Biochemist: The target is immunity protein 50 of a polymorphic toxin system from Pseudomonadaceae, possibly just one domain, and the design is an 86-residue minibinder.

Target: MHEVKATVLSDAPTFPTWAHPAAYYSGSDLYICVETHEDDVYSVVLFGGVIEYRIQPLTDESIWKHQYFAAGLKSYEFHLLTNSPLAKPWPSSEHWVITFKDETHDVVAKSFAVITKELRSSSTKEAIQISISTESASDT

Starting binder: NEDEDVLEFVIRIKNRKGVSILVEELGEGALLSYTISREGDSLILRVFIPDSEDAAVRVTVEGASGKIYDLELSPKNKDQLYIVLN

In silico complex, binder last:
Amino acid sequence: MHEVKATVLSDAPTFPTWAHPAAYYSGSDLYICVETHEDDVYSVVLFGGVIEYRIQPLTDESIWKHQYFAAGLKSYEFHLLTNSPLAKPWPSSEHWVITFKDETHDVVAKSFAVITKELRSSSTKEAIQISISTESASDT
Amino acid sequence: NEDEDVLEFVIRIKNRKGVSILVEELGEGALLSYTISREGDSLILRVFIPDSEDAAVRVTVEGASGKIYDLELSPKNKDQLYIVLN
């Protein structure tokens, strides 16, 4: 029996403690837009082949209630959880956890990528739309 | 003590291919949580809101045909806790 281990993803976007994420689910893909430390500048991540997405009101003060907190979850970080029972039934799937100030996101999916970094935009919705358009137009 | 402290809206989207979903809190604290999961050819969206007069959440679903459903979930709509979209 292997223990669940949370690893902070150093290549994932950093975000301020006051960031409010926005999410858009489309066609098994989940786009999450996070604020950066600069107003009107956003990063967008993409989870592909999503099996489950869960948002819980676990804050930086209540994250200890997360089932896998003892595995090494830290506030304000993207994590990959190895040996996760949530991902185990799904071949080639992984379990990510993102710990925002006022909520915690769990994603079980086949892949993760940062598709847009530090995009200037008027809104989270616009940033996601631009990122989707860019992703669709990626080279053939 | 109240049975209706938290309302669970369940939205079944019968064809999960090509579906887009946006869930928006319309007032601070109105959205407690939500989940999206697969069930066969459907997506199941579960949205949890407090049973208070001011709670409201907007759900936008665009189907593969381009049809757009724009739903407001609130205690005023308790007669529609279970919604099926095609």
């Amino acid at each position: 029996m292997h223990e669940v281990k949370a690893t902070v993803l150093s290549d994932a976007p950093t975000f301020p403690t006051w960031a409010h994420p926005a999410a858009y689910y489309s066609g098994s893909d989940l786009y999450i837009c996070v604020e950066t430390h600069e107003d009107d500048v956003y990063s967008v991540v993409l989870f592909g082949g999503v099996i489950e997405y869960r948002i819980q009101p676990l804050t930086d003060e209540s994250i200890w209630k997360h089932q896998y907190f003892a595995a090494g979850l830290k506030s304000y970080e993207f994590h990959l959880l190895t040996n996760s029972p949530l991902a185990k039934p799904w071949p080639s799937s992984e379990h990510w956890v993102i710990t925002f100030k006022d909520e915690t996101h769990d994603v079980v999916a086949k892949s993760f990528a940062v598709i847009t970094k530090e995009l200037r935009s008027s809104s989270t919705k616009e940033a996601i739309q631009i990122s989707i358009s860019t992703e669709s137009a990626s080279d053939t | 003590n109240e049975d209706e402290d938290v309302l669970e809206f369940v939205i079944r989207i019968k064809n999960r291919k090509g579906v887009s979903i946006l869930v928006e809190e319309l007032g601070e604290g109105a959205l407690l949580s939500y989940t999206i999961s697969r069930e066969g050819d459907s997506l199941i969206l579960r949205v949890f809101i407090p049973d208070s007069e001011d709670a409201a959440v907007r759900v936008t679903v665009e189907g593969a045909s381009g049809k757009i459903y724009d739903l407001e979930l609130s205690p005023k709509n308790k007669d529609q806790l279970y919604i099926v979209l095609n």

Where is the site?

Structural biologist: Mainly along the target's strands A23 to S26 and I51 to Q56, with nearby loops and the helix residue K125. All structures and binding changes here are computed, not measured. Each trial is compared with the parent, the best design so far, initially one with no reliable pose.

Biochemist: Say we engineer S20L into the binder. Gain, loss or no real change?

Structural biologist: A predicted loss. Leucine replaces a hydroxyl on strand 2 with hydrocarbon, but neither version docks convincingly, so contacts can't explain it.

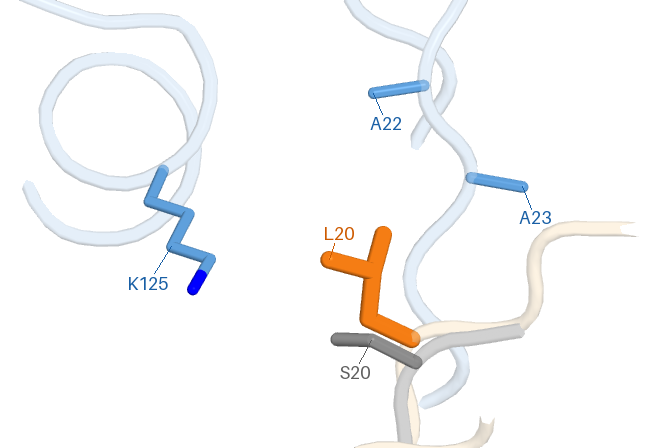
S20L near target A22, A23 and K125, with the old binder overlaid on the new pose, the old side chain gray, the new orange and target residues blue. Here and below, any dashes link polar atoms that lie close in one sampled model; the text goes by what most predictions agree on, which may be fewer bonds.

Biochemist: Does L22F/P50V hurt or help?

Structural biologist: Neither, as modelled. A pose emerges with F22, on strand 2, against the target's Y24 and K125, while V50 on strand 4 makes no lasting contact. We keep the starting design.

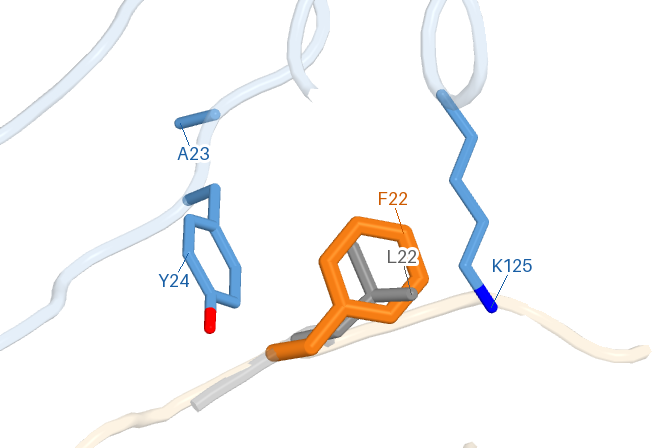
L22F with target A23, Y24 and K125.

Biochemist: T35D/I36F: good idea or bad for binding?

Structural biologist: Bad; predicted binding drops. Strand 3 gains a charge and an aromatic ring, but without a trustworthy pose I can't blame either.

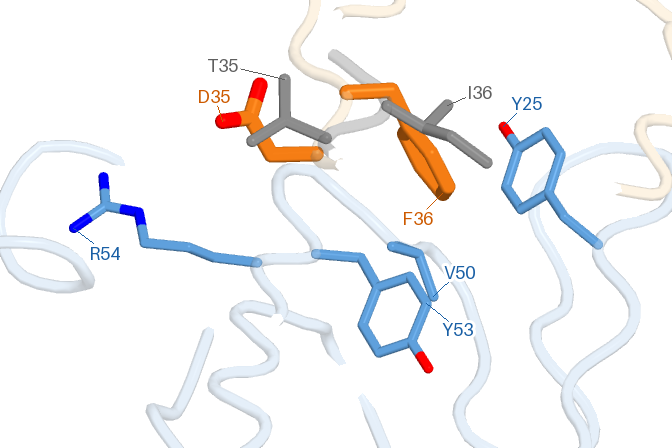
T35D/I36F with target Y25, V50, Y53 and R54.

Biochemist: Suppose we introduce E62T. What happens?

Structural biologist: Binding is predicted to improve greatly, and this becomes the parent. The design now settles on the target, yet T62 on strand 5 has no steady contact with it. Threonine favors strands, so it may help indirectly through the binder's fold.

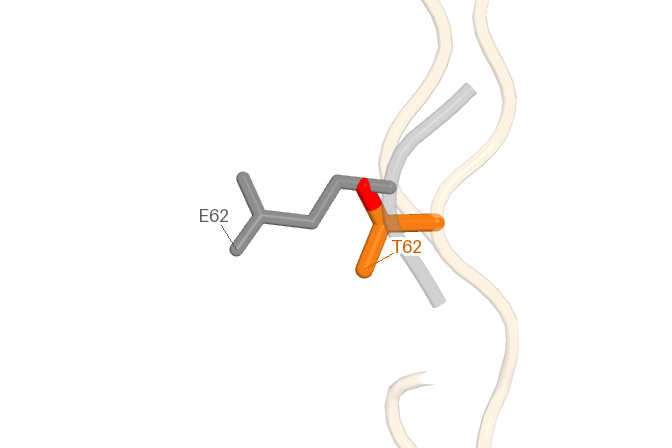
E62T, with no target residue close enough to draw.

Biochemist: Might S33G/E72K bind more poorly?

Structural biologist: No, it should bind far better, and both mutations carry forward. On strand 3, S33 grazes the target's I55, Q56 and P57, whereas glycine grazes only I55. Position 72 on strand 6 reverses charge without engaging the target. Losing a side chain might ease the fit, but either mutation could be responsible.

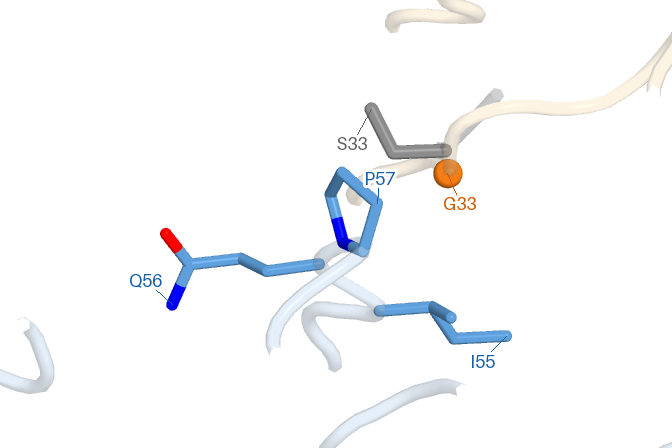
S33G with target I55, Q56 and P57.

Biochemist: Does T35D/S37G leave binding intact?

Structural biologist: No, the model has it badly impaired. Where T35 brushes the target's Y53 and R54, aspartate packs on R54. Position 37 loses its light touch on the target's E52, and the binder's I36 stops packing on the target's Y53. Both new residues are poor strand formers, which may unsettle this part of strand 3.

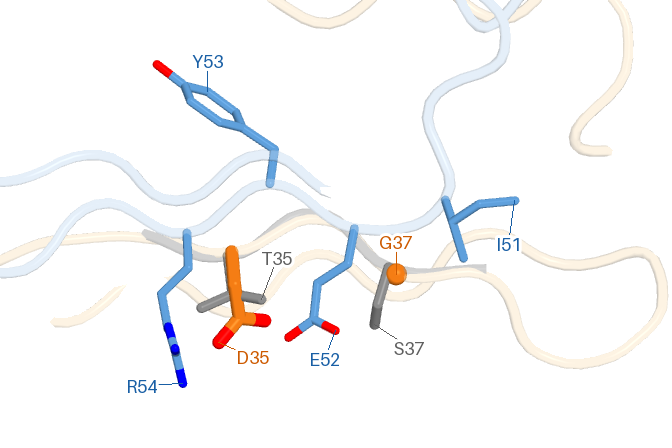
T35D/S37G with target I51, E52, Y53 and R54.

Biochemist: With V19K/T35M, is it gain, loss or no change?

Structural biologist: A large predicted loss. Loop position 19 keeps its backbone hydrogen bond to the target's G27. M35 packs on the target's E52 and R54, more than threonine manages, but the binder's R38 no longer packs on the target's I51. The added contact may come at a neighbor's expense, though the lysine could also matter.

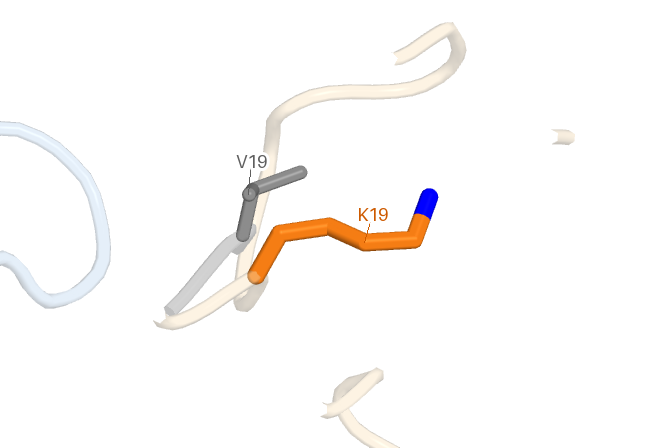
V19K, with no target residue close enough to draw.

Biochemist: Tell me whether I21Q/S37T hurts or helps.

Structural biologist: It hurts predicted binding severely. Like isoleucine, Q21 on strand 2 packs on the target's Y25 and bonds to its backbone, and T37 skims the target's I51 and E52 as serine does. However, the binder's S20 loses its hydrogen bond to the target's S26. A polar amide may suit the tyrosine ring less well than isoleucine, though neither mutation is isolated.

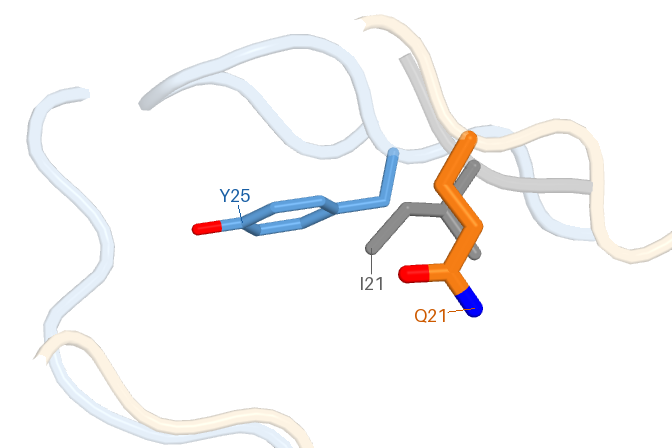
I21Q with target Y25.

Biochemist: Is Y34L/S37A a good idea or a bad one?

Structural biologist: Bad, with lower affinity expected. L34 retains tyrosine's packing on the target's Y53 and I55 and its backbone bond to I55. A37, like serine, only brushes the target's I51 and E52. These similar contacts leave the decline unexplained.

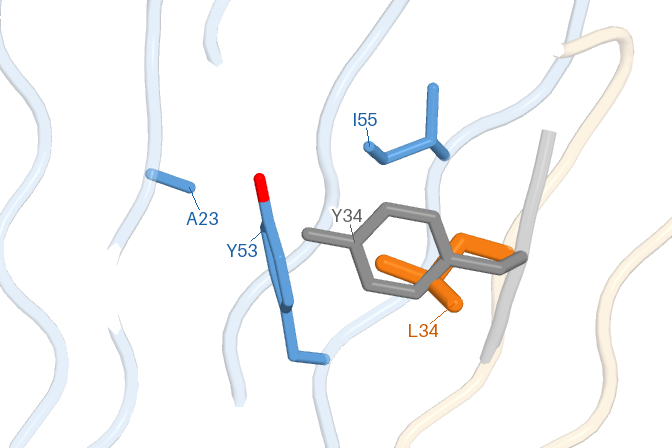
Y34L with target A23, Y53 and I55.

Biochemist: What would S37K/A64G do?

Structural biologist: It would likely improve binding, so it becomes the parent. K37 packs on the target's E52, which serine scarcely reaches. A long, positive side chain plausibly suits that acidic neighbor, although no salt bridge appears. Loop position 64 stays off the target, but its glycine may contribute too.

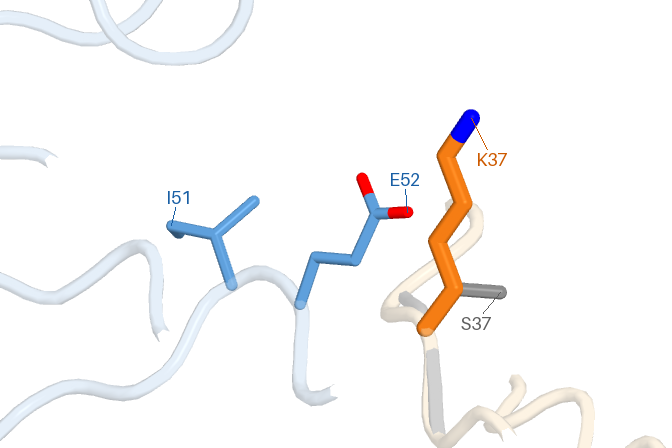
S37K with target I51 and E52.

Biochemist: Should we expect poorer binding from R58K/D70N?

Structural biologist: No, it should be similar. These conservative swaps on strands 5 and 6 have no stable target contact before or after. The parent stays.

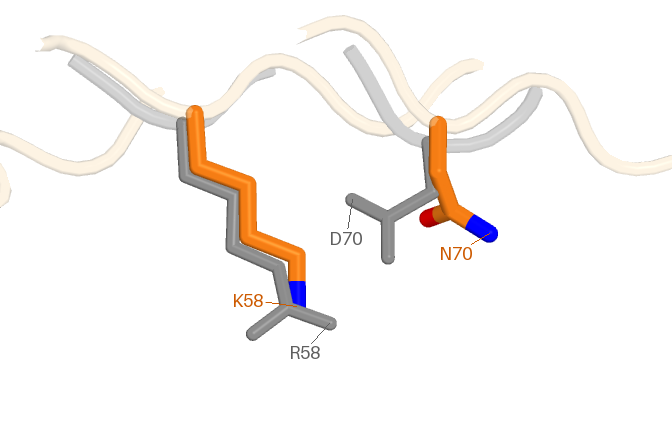
R58K/D70N, with no target residue close enough to draw.

Biochemist: Does binding survive L26E?

Structural biologist: Yes, essentially untouched in the prediction. Neither leucine nor glutamate in this binder loop engages the target, which may be why the charge is tolerated. It isn't carried forward.

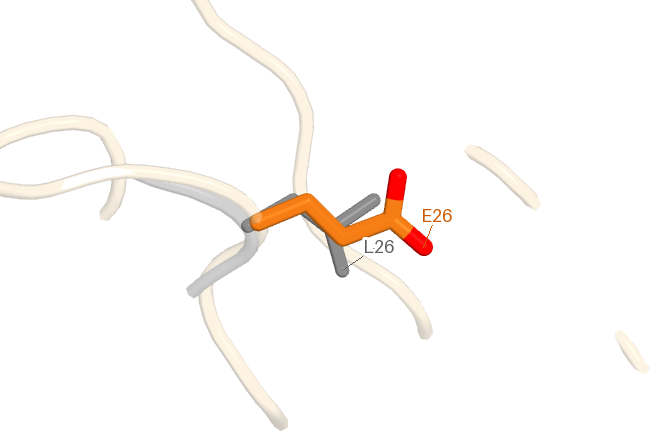
L26E, with no target residue close enough to draw.

Biochemist: Say we put in E53P/K78R. Gain, loss or neither?

Structural biologist: No real change is predicted, so neither is kept. Proline restricts the backbone and arginine preserves a charge, but both binder loop positions remain out of steady contact.

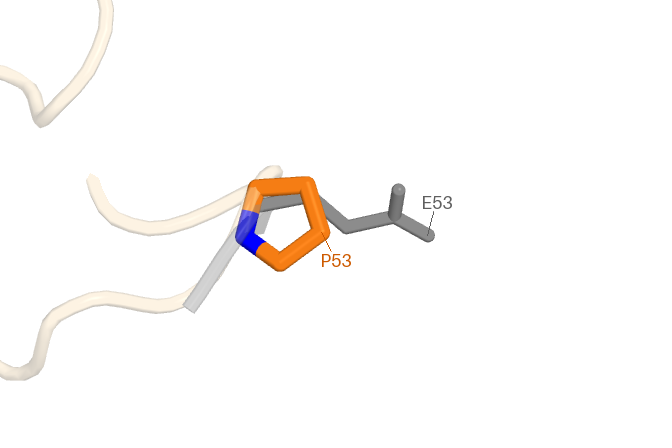
E53P, with no target residue close enough to draw.

Biochemist: Does L43Y help or hurt?

Structural biologist: It hurts greatly, by the prediction. L43 on strand 4 packs on the target's Y25. Tyrosine keeps that packing and adds hydrogen bonds to the target's Y25 and S28, including the S28 backbone. I infer that the larger, polar ring fits less comfortably, and the new bonds don't compensate.

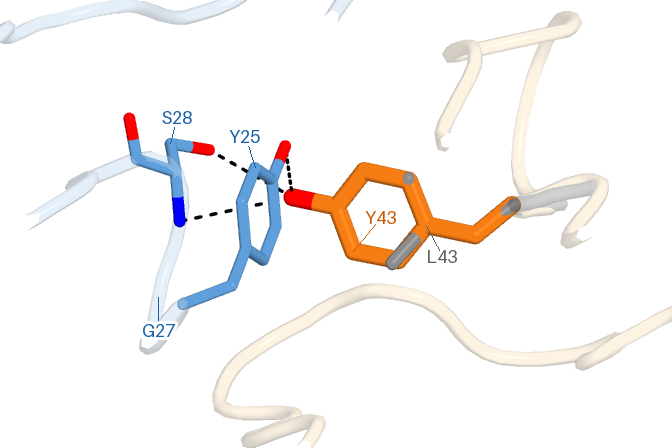
L43Y with target Y25, G27 and S28.

Biochemist: And D5N/L32K, good idea or bad?

Structural biologist: Neither, really; computed binding holds steady and the parent stands. Loop position 5 makes no lasting contact. On strand 3, L32 skims the target's I55, Q56 and P57, and lysine only P57, so those glancing contacts seem to matter little.

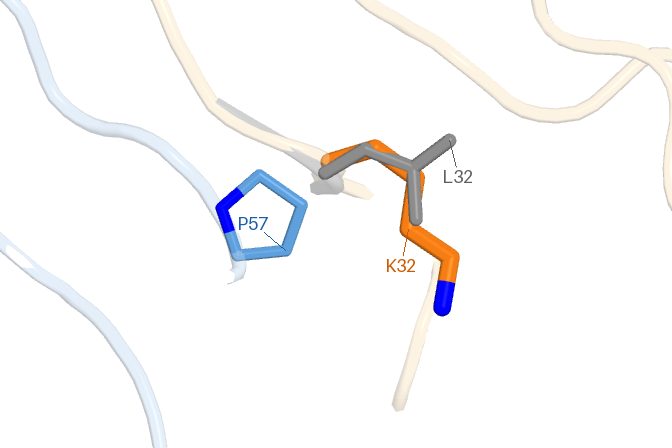
L32K with target P57.

Biochemist: Suppose the binder carries G33T/R38Y. What then?

Structural biologist: Binding would probably weaken sharply. T33 brushes the target's Q56 and P57 as well as I55, much as serine does. Y38 keeps arginine's packing and backbone bond with the target's I51, and adds packing on V50 and hydrogen bonds to S28 and the V50 backbone. Crowding at either end of strand 3 could outweigh these additions.

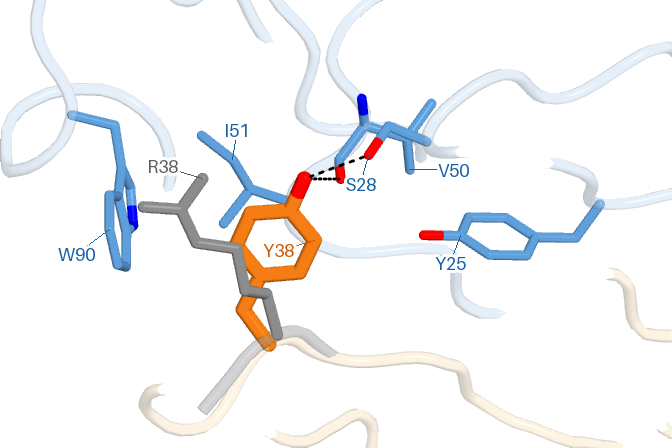
R38Y with target Y25, S28, V50, I51 and W90.

Biochemist: Might L22F/K37T be a poorer binder?

Structural biologist: Yes, poorer binding is expected. F22 packs on the target's Y24 and K125, which leucine merely grazes, but T37 trades packing on the target's E52 for faint contact with I51 and E52. That fits lysine being useful, although phenylalanine may share the blame.

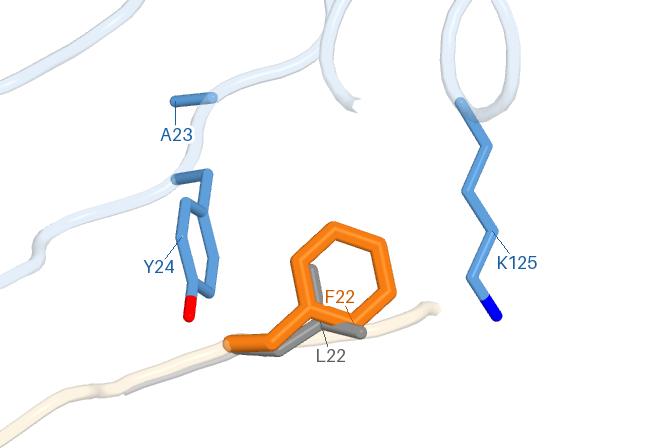
L22F with target A23, Y24 and K125.

Biochemist: Does Y34E/I36V leave binding intact?

Structural biologist: Yes, it is predicted to be about the same, and we keep the parent. E34 still packs on the target's Y53 and I55 and adds a hydrogen bond to Y53. The shorter V36 packs on Y53 but no longer on the target's Y25. Both backbone bonds persist, and the side-chain changes may offset each other.

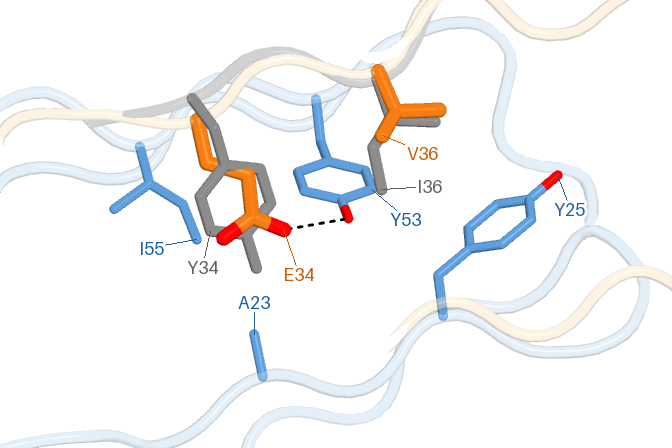
Y34E/I36V with target A23, Y25, Y53 and I55.

Biochemist: Which design is best overall?

Structural biologist: The one carrying S33G/S37K/E62T/A64G/E72K. It has a confidently modelled interface and far better predicted binding than the start.

Final binder: NEDEDVLEFVIRIKNRKGVSILVEELGEGALLGYTIKREGDSLILRVFIPDSEDAAVRVTVTGGSGKIYDLKLSPKNKDQLYIVLN

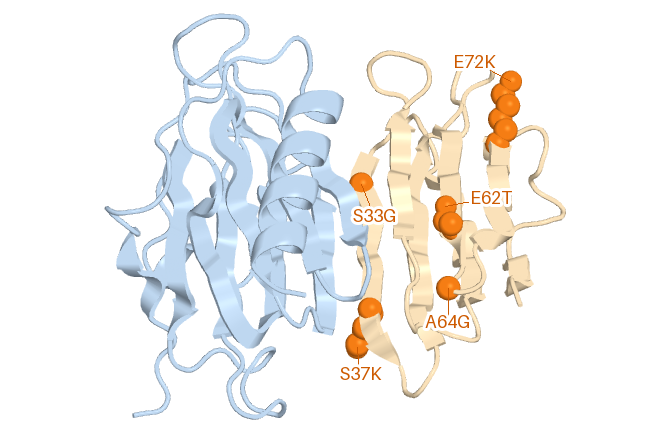
The final complex, with the target pale blue, the binder pale orange and side chains that differ from the start as orange spheres.

Biochemist: What does this target want from a binder?

Structural biologist: The predictions favor backbone pairing along both target strands. The binder's V19 and I21 bond to the target's G27 and Y25, while its Y34, I36 and R38 bond to the target's I55, Y53 and I51.

Around that pairing, they favor aliphatic side chains at binder positions 21, 36 and 43 against the target's Y25, with leucine clearly preferred over tyrosine at 43. The binder's S20 hydrogen-bonds to the target's Y24 and S26, and its E24 forms a salt bridge with the target's K125. Position 34 needn't be aromatic, since glutamate is tolerated alongside V36. With less certainty, because they come from paired mutations, the preferences are glycine at 33, threonine at 35, lysine at 37 beside the target's E52, and arginine at 38. Off the interface, threonine at 62 beats glutamate.

The predictions argue against poor strand formers at 35 and 37, a polar residue at 21, and tyrosines at 38 or 43, whose extra hydrogen bonds accompany much weaker computed binding.